# Exploring a nanobody interface with ribosomal protein bS6

The starting design is a nanobody modelled against bS6, a protein of the small ribosomal subunit, from Candidatus Glassbacteria. Every structure and binding effect described here is a computational prediction, not a measurement.

Target: MKKYEIVLLLDPTIGDSDIEAAFESVLEILRGQGTEIIQSETLDWGKRKLAYPVKKKETAYYRIFRFNAKTQVIGEIERRLRIDERVLRSMIVLYDPDAEKPIKPAEAKE

Starting nanobody: QVQLQESGGGLVQAGGSLRLSCAASGNIFRSSGMGWYRQAPGKEREFVAAIGPRGKTDYADSVKGRFTISRDNAKNTVYLQMNSLKPEDTAVYYCASLVRNYWGQGTQVTVSS

Predicted starting complex, target first:
Amino acid sequence: MKKYEIVLLLDPTIGDSDIEAAFESVLEILRGQGTEIIQSETLDWGKRKLAYPVKKKETAYYRIFRFNAKTQVIGEIERRLRIDERVLRSMIVLYDPDAEKPIKPAEAKE
Amino acid sequence: QVQLQESGGGLVQAGGSLRLSCAASGNIFRSSGMGWYRQAPGKEREFVAAIGPRGKTDYADSVKGRFTISRDNAKNTVYLQMNSLKPEDTAVYYCASLVRNYWGQGTQVTVSS
């Protein structure tokens, strides 16, 4: 088990009333692979403007999650996130506690 | 409860074709990506193909150009058309719901040389 950080950018057309359910549904992809999501470390940046369009969208719902997982499941999580059309972009990295700030929404790229 | 049932497996000669079907029960099929995986004896389960709820596809390199994944949302069914089959395609093929990680029981595909 290692600690990871995922940046998730979800489709802005989901809308404010549905976005909580959408994030919970996308997180099932992580839970289905036996991950332990650290809810107390979740960072919600809200709906933010992107520096460049991603899949023709100029905004996204932006959250950072931290989780524990076996390294061998990360590739399968990434595959499932790529095929899920609610996900504009995802990026999984090993958690670096020396990082001062999360990745800025303006830097989201495919 | 969600259940996935594969069908369409069987014995086929190399160069032949098969079409696998996966019928899903339950209420999450239309919002979920669906996938096909396979497991040969003595090997780990491997990815074959996936399809998103609106039709985005992804394929393992070993099957590109020979296999086609599709879905019929009205029938809650996903398909895998397998052409130009090779003996190395021999495996149990599993259907999966990719959001909730549900799996079918598998269907055997055997390709004889």

Numbering runs sequentially along each chain rather than following an antibody scheme.

The nanobody sits across a helical surface and the adjoining loop. In its framework, Y37 hydrogen-bonds to target E76 and F47 rests against target R79. In CDR2, R54 and K56 make backbone hydrogen bonds to target E85, and K56 also touches target R82 and I83. In CDR3, L98 lies against target R80, V99 meets target I29, and N101 hydrogen-bonds to target G32 and R80.

This design is the first lead. All replacements are in the nanobody, and each mutant is built from and compared with the current lead.

## L98→K/V99→T

Is binding impaired by L98→K/V99→T?

Result: Yes, predicted binding is severely impaired.

The mutant has no reliable pose. These CDR3 replacements put a positive charge where leucine lay against the target's positive R80, and a hydroxyl where valine met target I29. Repulsion and poorer nonpolar packing are both plausible causes.

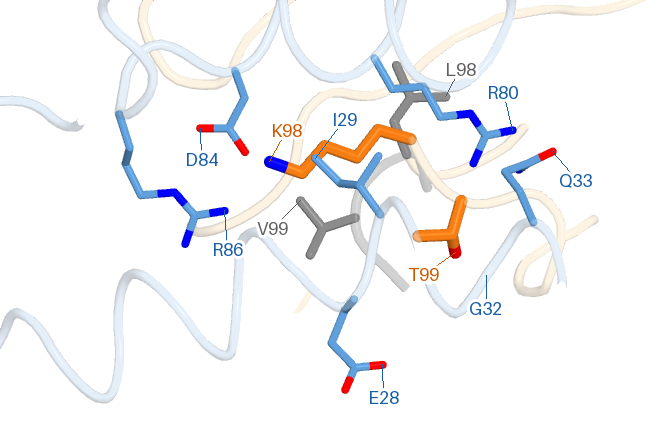
L98→K/V99→T overlaid on the earlier pose near target I29 and R80, with old side chains gray, new ones orange and target residues blue. Here and below, any dashes link polar atoms that lie close in one sampled model; the discussion ignores those that don't recur across predictions.

## A50→G/D58→E

What is the binding outcome of A50→G/D58→E?

Result: Improved predicted binding.

In CDR2, D58 only grazed the target, whereas the longer glutamate forms a salt bridge with target R82 and packs against I83. Position 50 still just brushes I83. Elsewhere, nanobody F47 reaches I83 and R54 pairs with target D11, while K56 shifts its packing from I83 to E85. Glutamate's reach is an attractive explanation, though neither replacement is tested alone. This becomes the current lead.

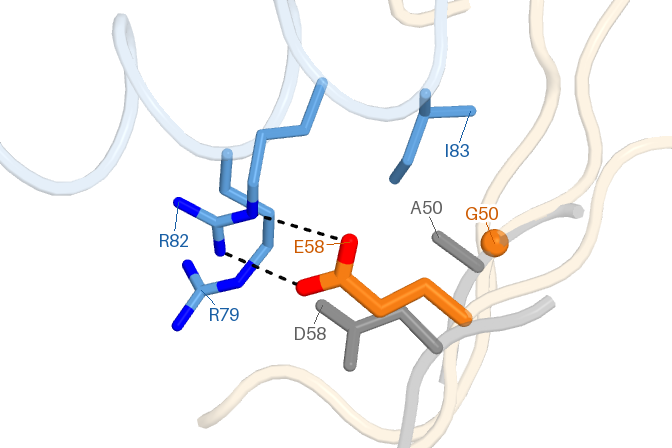
A50→G/D58→E beside target R79, R82 and I83.

## G52→R/E58→T/L98→I

Does G52→R/E58→T/L98→I weaken the interaction?

Result: Yes, the predicted interaction weakens sharply.

No convincing complex emerges. Arginine adds bulk in CDR2 beside target I83 and E85, threonine removes the charge that paired with target R82, and isoleucine reshapes the CDR3 side chain against R80 and I83. Any of these could contribute.

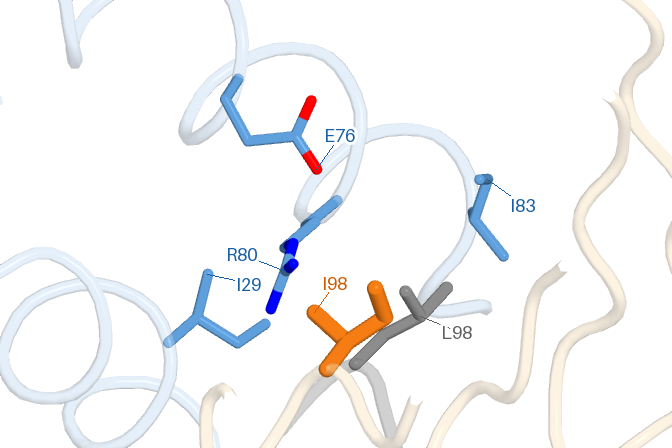
L98→I overlaid on the earlier pose near target I29, E76, R80 and I83.

## K56→R/S97→A/L98→I

Would K56→R/S97→A/L98→I bind better or worse than the current lead?

Result: Much worse, according to the prediction.

The replacements look conservative. In CDR2, R56 keeps lysine's contacts with target R82 and E85, and still sits near the like-charged target K55. In CDR3, A97 skims target R80 as serine did, and I98 retains leucine's partners. The contacts do not explain the drop.

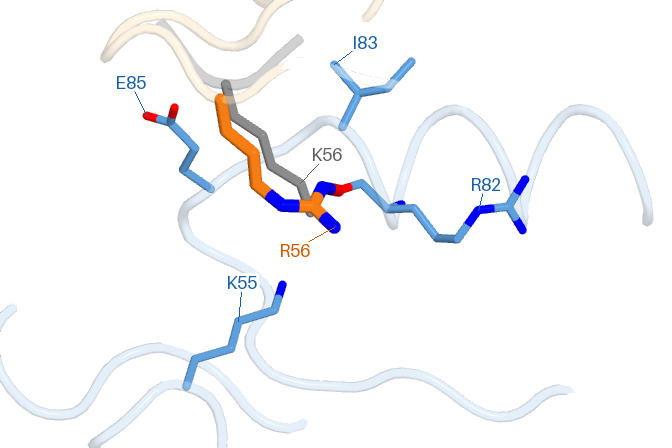
K56→R among target K55, R82, I83 and E85.

## R100→Y/N101→D

Does R100→Y/N101→D damage binding?

Result: It doesn't; predicted binding is stable.

In CDR3, tyrosine packs against target E28, which arginine hardly reached. Aspartate stays against target G32 and forms a salt bridge with R80, but gives up asparagine's hydrogen bonds to Q33 and the G32 backbone. Gains and losses may cancel. The current lead stays.

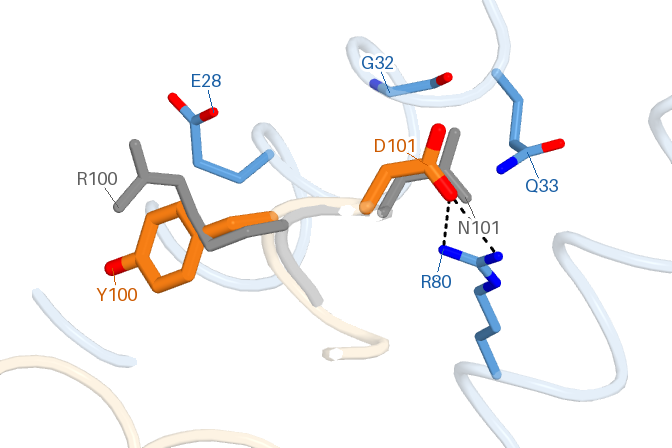
R100→Y/N101→D with target E28, G32, Q33 and R80.

## S31→T/P53→I/V99→T

Is binding impaired by S31→T/P53→I/V99→T?

Result: No, it is predicted to be preserved.

CDR1 position 31 loses its faint contact with target R86. In CDR2, I53 gains a backbone hydrogen bond to target E85, while in CDR3, T99 only grazes I29, where valine packed. The lead is unchanged. Tolerance of T99 here suggests that K98 was the larger problem in the first mutant.

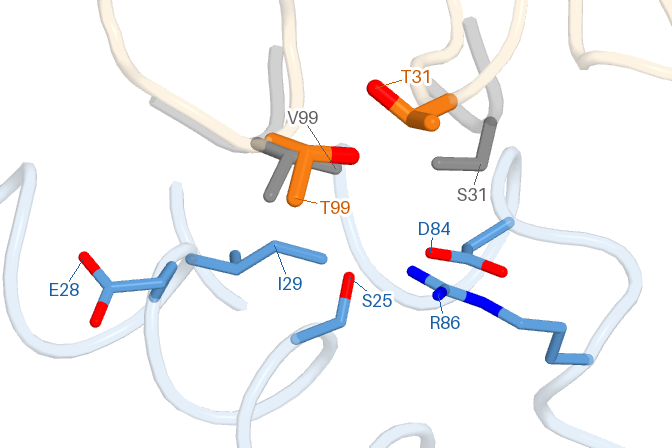
V99→T and S31→T near target S25, E28, I29, D84 and R86.

## N101→G

How does N101→G affect binding?

Result: Greatly impaired predicted binding.

Asparagine lay against target G32 and hydrogen-bonded to its backbone, to Q33 and to R80. Glycine holds no steady contact. As the only replacement, it suggests that this side chain anchors CDR3, although added backbone flexibility may also matter.

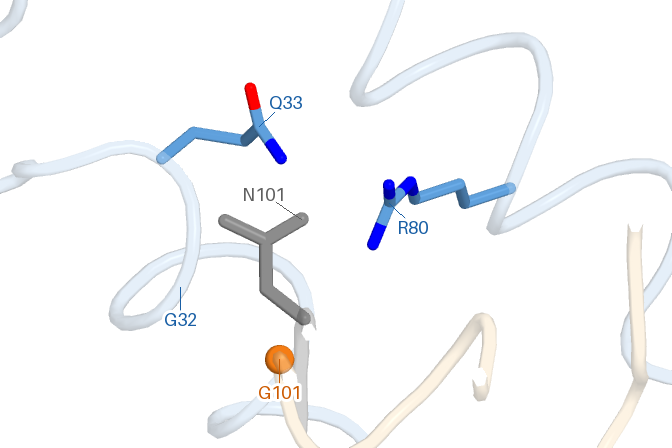
N101→G opposite target G32, Q33 and R80.

## N101→E

Does N101→E weaken the interaction?

Result: Yes, it weakens the modelled interaction.

Glutamate touches target G32, hydrogen-bonds to Q33 and forms a salt bridge with R80, but cannot donate asparagine's hydrogen bond to the G32 backbone. Aspartate also lacked that bond and was tolerated alongside Y100, so glutamate's extra length may be part of the cost.

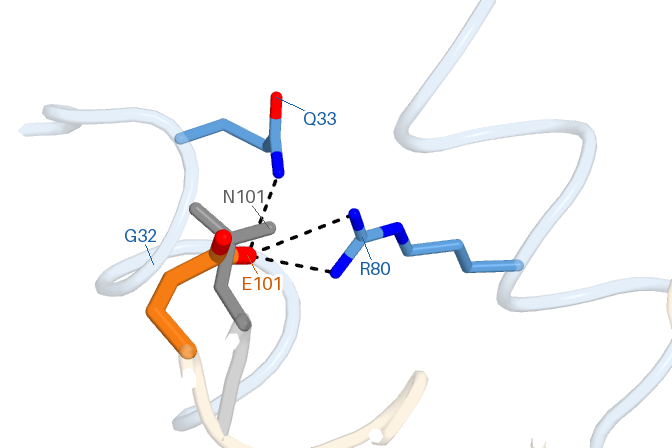
N101→E beside target G32, Q33 and R80.

## E58→K/L98→N

Would E58→K/L98→N bind better or worse than the current lead?

Result: Far worse, by prediction.

The mutant cannot be placed with confidence. Lysine reverses the CDR2 charge facing target R82, and asparagine puts a polar amide where CDR3 leucine covered R80 and I83. Both look unfavorable, but their effects cannot be separated.

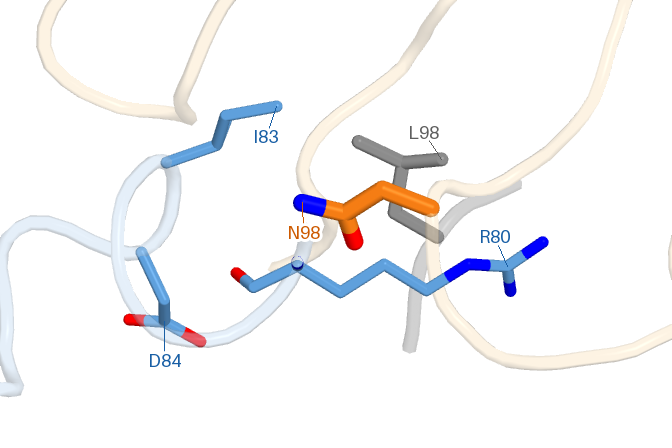
L98→N overlaid on the earlier pose near target R80, I83 and D84.

## P53→F

Does P53→F damage binding?

Result: It doesn't; predicted binding improves.

Proline only skimmed target I83 and E85. With phenylalanine, this CDR2 position makes a backbone hydrogen bond to E85, and nanobody S31 gains one to target R86. Removing proline frees a backbone NH and may let the loop settle. I53 also bonded to E85 in a mutant with no net gain, so that bond may not be the whole story. F53 joins G50 and E58 in the current lead.

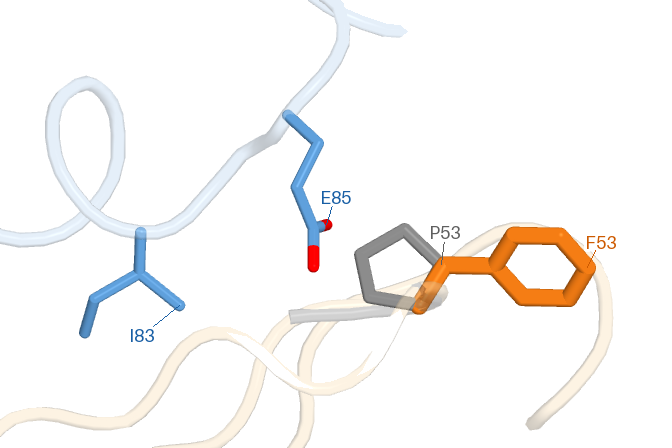
P53→F next to target I83 and E85.

## G52→I

Is binding impaired by G52→I?

Result: Yes, heavily impaired in the prediction.

Glycine lay lightly against target I83 and E85, and with isoleucine no dependable pose remains. A branched side chain probably crowds this close approach, or prevents a CDR2 backbone shape that glycine allows.

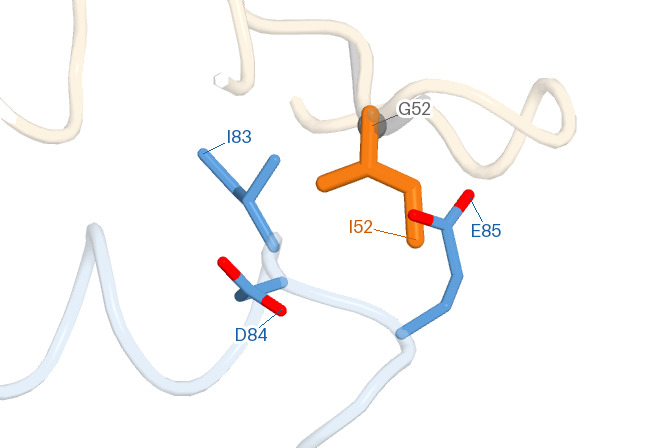
G52→I overlaid on the earlier pose near target I83, D84 and E85.

## G50→H/F53→R

What does G50→H/F53→R do to binding?

Result: Predicted binding is badly impaired.

In CDR2, histidine adds packing against target R79 and R80, but nanobody F47 and E58 lose their hold on I83. R53 loses the backbone bond to target E85 and brings positive charge near R86, whose bond to nanobody S31 disappears. Crowding and repulsion may outweigh the new contacts.

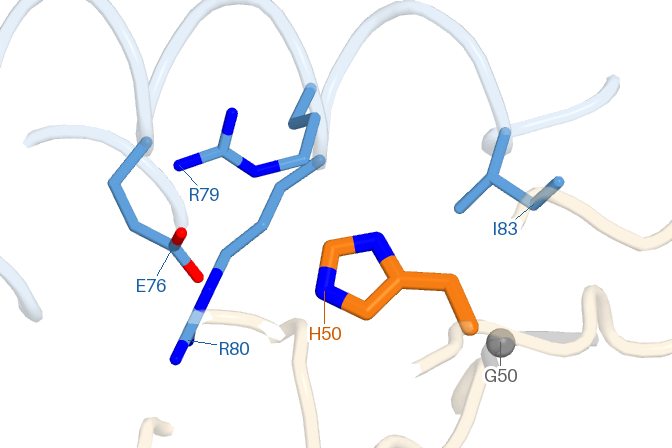
G50→H among target E76, R79, R80 and I83.

## N101→T

Does N101→T weaken the interaction?

Result: Yes, the computed interaction is weaker.

Threonine keeps the hydrogen bond to the target's G32 backbone, but loses the packing there and the bond to R80. Nanobody S31 also releases target R86. Threonine seems too short to span G32 and R80 as asparagine does.

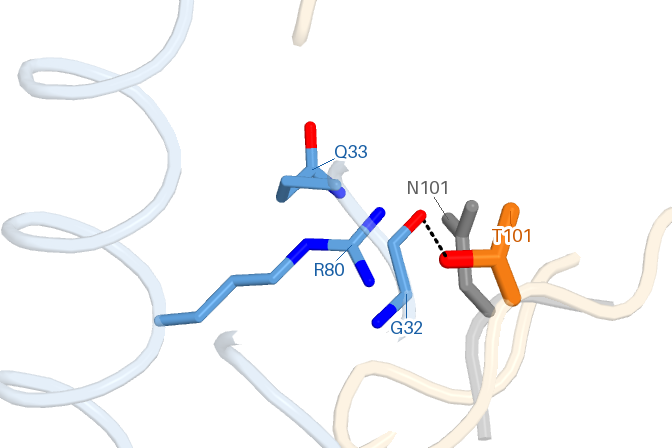
N101→T facing target G32, Q33 and R80.

## G50→W/K56→L/N101→L

Would G50→W/K56→L/N101→L bind better or worse than the current lead?

Result: It is expected to bind much worse.

No trustworthy pose is found. In CDR2, tryptophan adds great bulk near target I83, and leucine removes the amine that could bond to the R82 backbone. In CDR3, leucine resembles asparagine in size, but its side chain cannot hydrogen-bond to G32 or R80. The cause could be any or all of these.

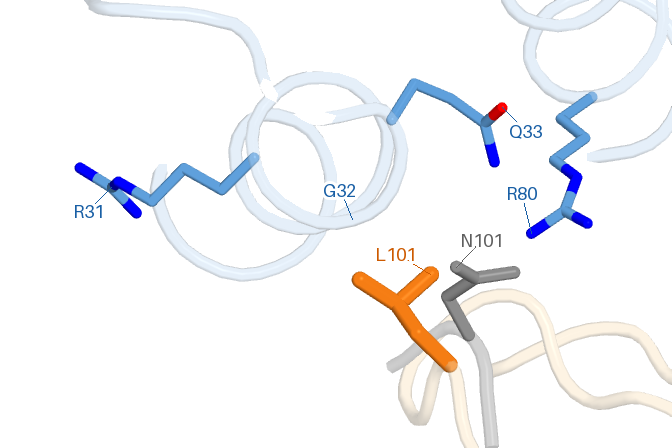
N101→L overlaid on the earlier pose near target R31, G32, Q33 and R80.

## S31→W/G52→R/N101→D

Does S31→W/G52→R/N101→D damage binding?

Result: It does; predicted binding suffers greatly.

The placement is again uncertain. Tryptophan enlarges the CDR1 residue bonded to target R86, and arginine fills the space beside I83 and E85. D101 was tolerated earlier and enlarging G52 was not, making R52 the main suspect, though W31 may contribute.

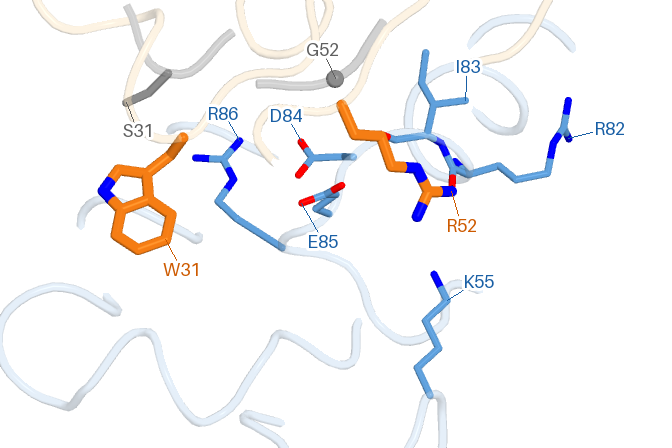
G52→R and S31→W near target K55 and the stretch from R82 to R86.

## G52→A/E58→I

Is binding impaired by G52→A/E58→I?

Result: Yes, the predicted loss is large.

Alanine packs against target I83 and E85, but its CDR2 neighbors G55 and K56 lose their backbone bonds to E85, even as R54 gains a salt bridge there. I58 touches target R82 and I83 but forfeits glutamate's salt bridges with R79 and R82. Even a methyl at position 52 may displace the loop, though the lost charge could also explain the result.

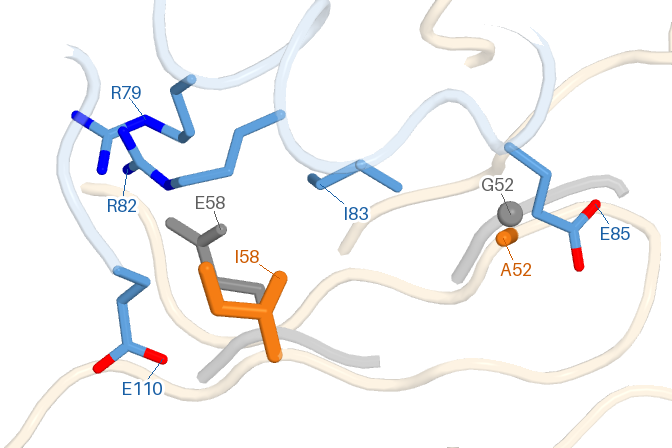
G52→A/E58→I with target R79, R82, I83 and E85.

## S31→T/L98→F/R100→Y

What is the binding outcome of S31→T/L98→F/R100→Y?

Result: Improved binding in the model.

In CDR3, phenylalanine loses leucine's backbone bond to target R80, but keeps the packing on R80 and I83 and extends it to I29. Y100 rests against target E28, and T31 preserves CDR1's backbone bond to R86. Nanobody F53 now packs against R86, and K56 against I83. T31 and Y100 each appeared in neutral mutants, which points toward F98 without isolating it. All are carried forward.

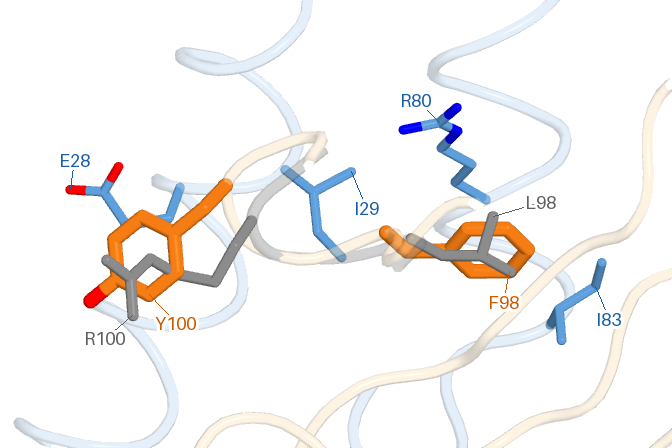
L98→F/R100→Y against target E28, I29, R80 and I83.

## The final design

The best design overall carries S31→T/A50→G/P53→F/D58→E/L98→F/R100→Y. Its interface is modelled with confidence, and it is predicted to bind far better than the start.

Final nanobody: QVQLQESGGGLVQAGGSLRLSCAASGNIFRTSGMGWYRQAPGKEREFVAGIGFRGKTEYADSVKGRFTISRDNAKNTVYLQMNSLKPEDTAVYYCASFVYNYWGQGTQVTVSS

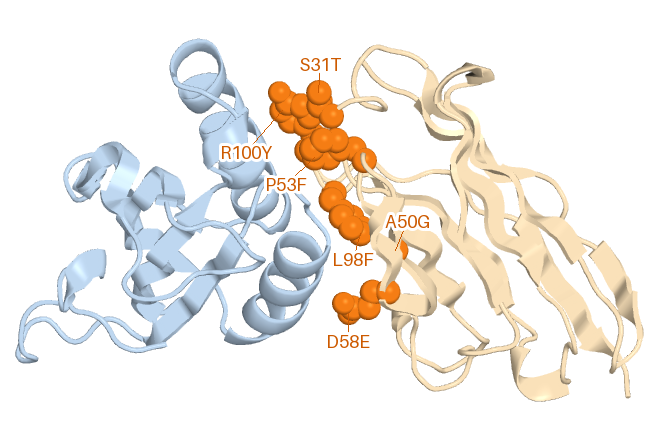
The final complex, with the target pale blue, the nanobody pale orange and side chains that differ from the start as orange spheres.

## What this target wants from a binder

The predictions favor nonpolar cover for target I29, I83 and the stem of R80. Phenylalanine at nanobody position 98 reaches them all, supported by V99 and framework F47, while Y37 hydrogen-bonds to target E76 and R80.

They also favor well-placed polar partners for the target's arginines: glutamate at position 58 for R82, and asparagine at 101 to span R80 and G32. Aspartate at 101 is tolerated alongside Y100, whereas glycine, threonine and glutamate each lower predicted binding.

Around target E85, the preferred CDR2 stays close enough for backbone hydrogen bonds from positions 53 to 56, with glycine at 52 and phenylalanine at 53.

The predictions argue against enlarging G52 and, less directly, against bulk at 50, positive charge at 53 or 58, and polar side chains at 98. Those latter warnings come from combined replacements, so they are less certain.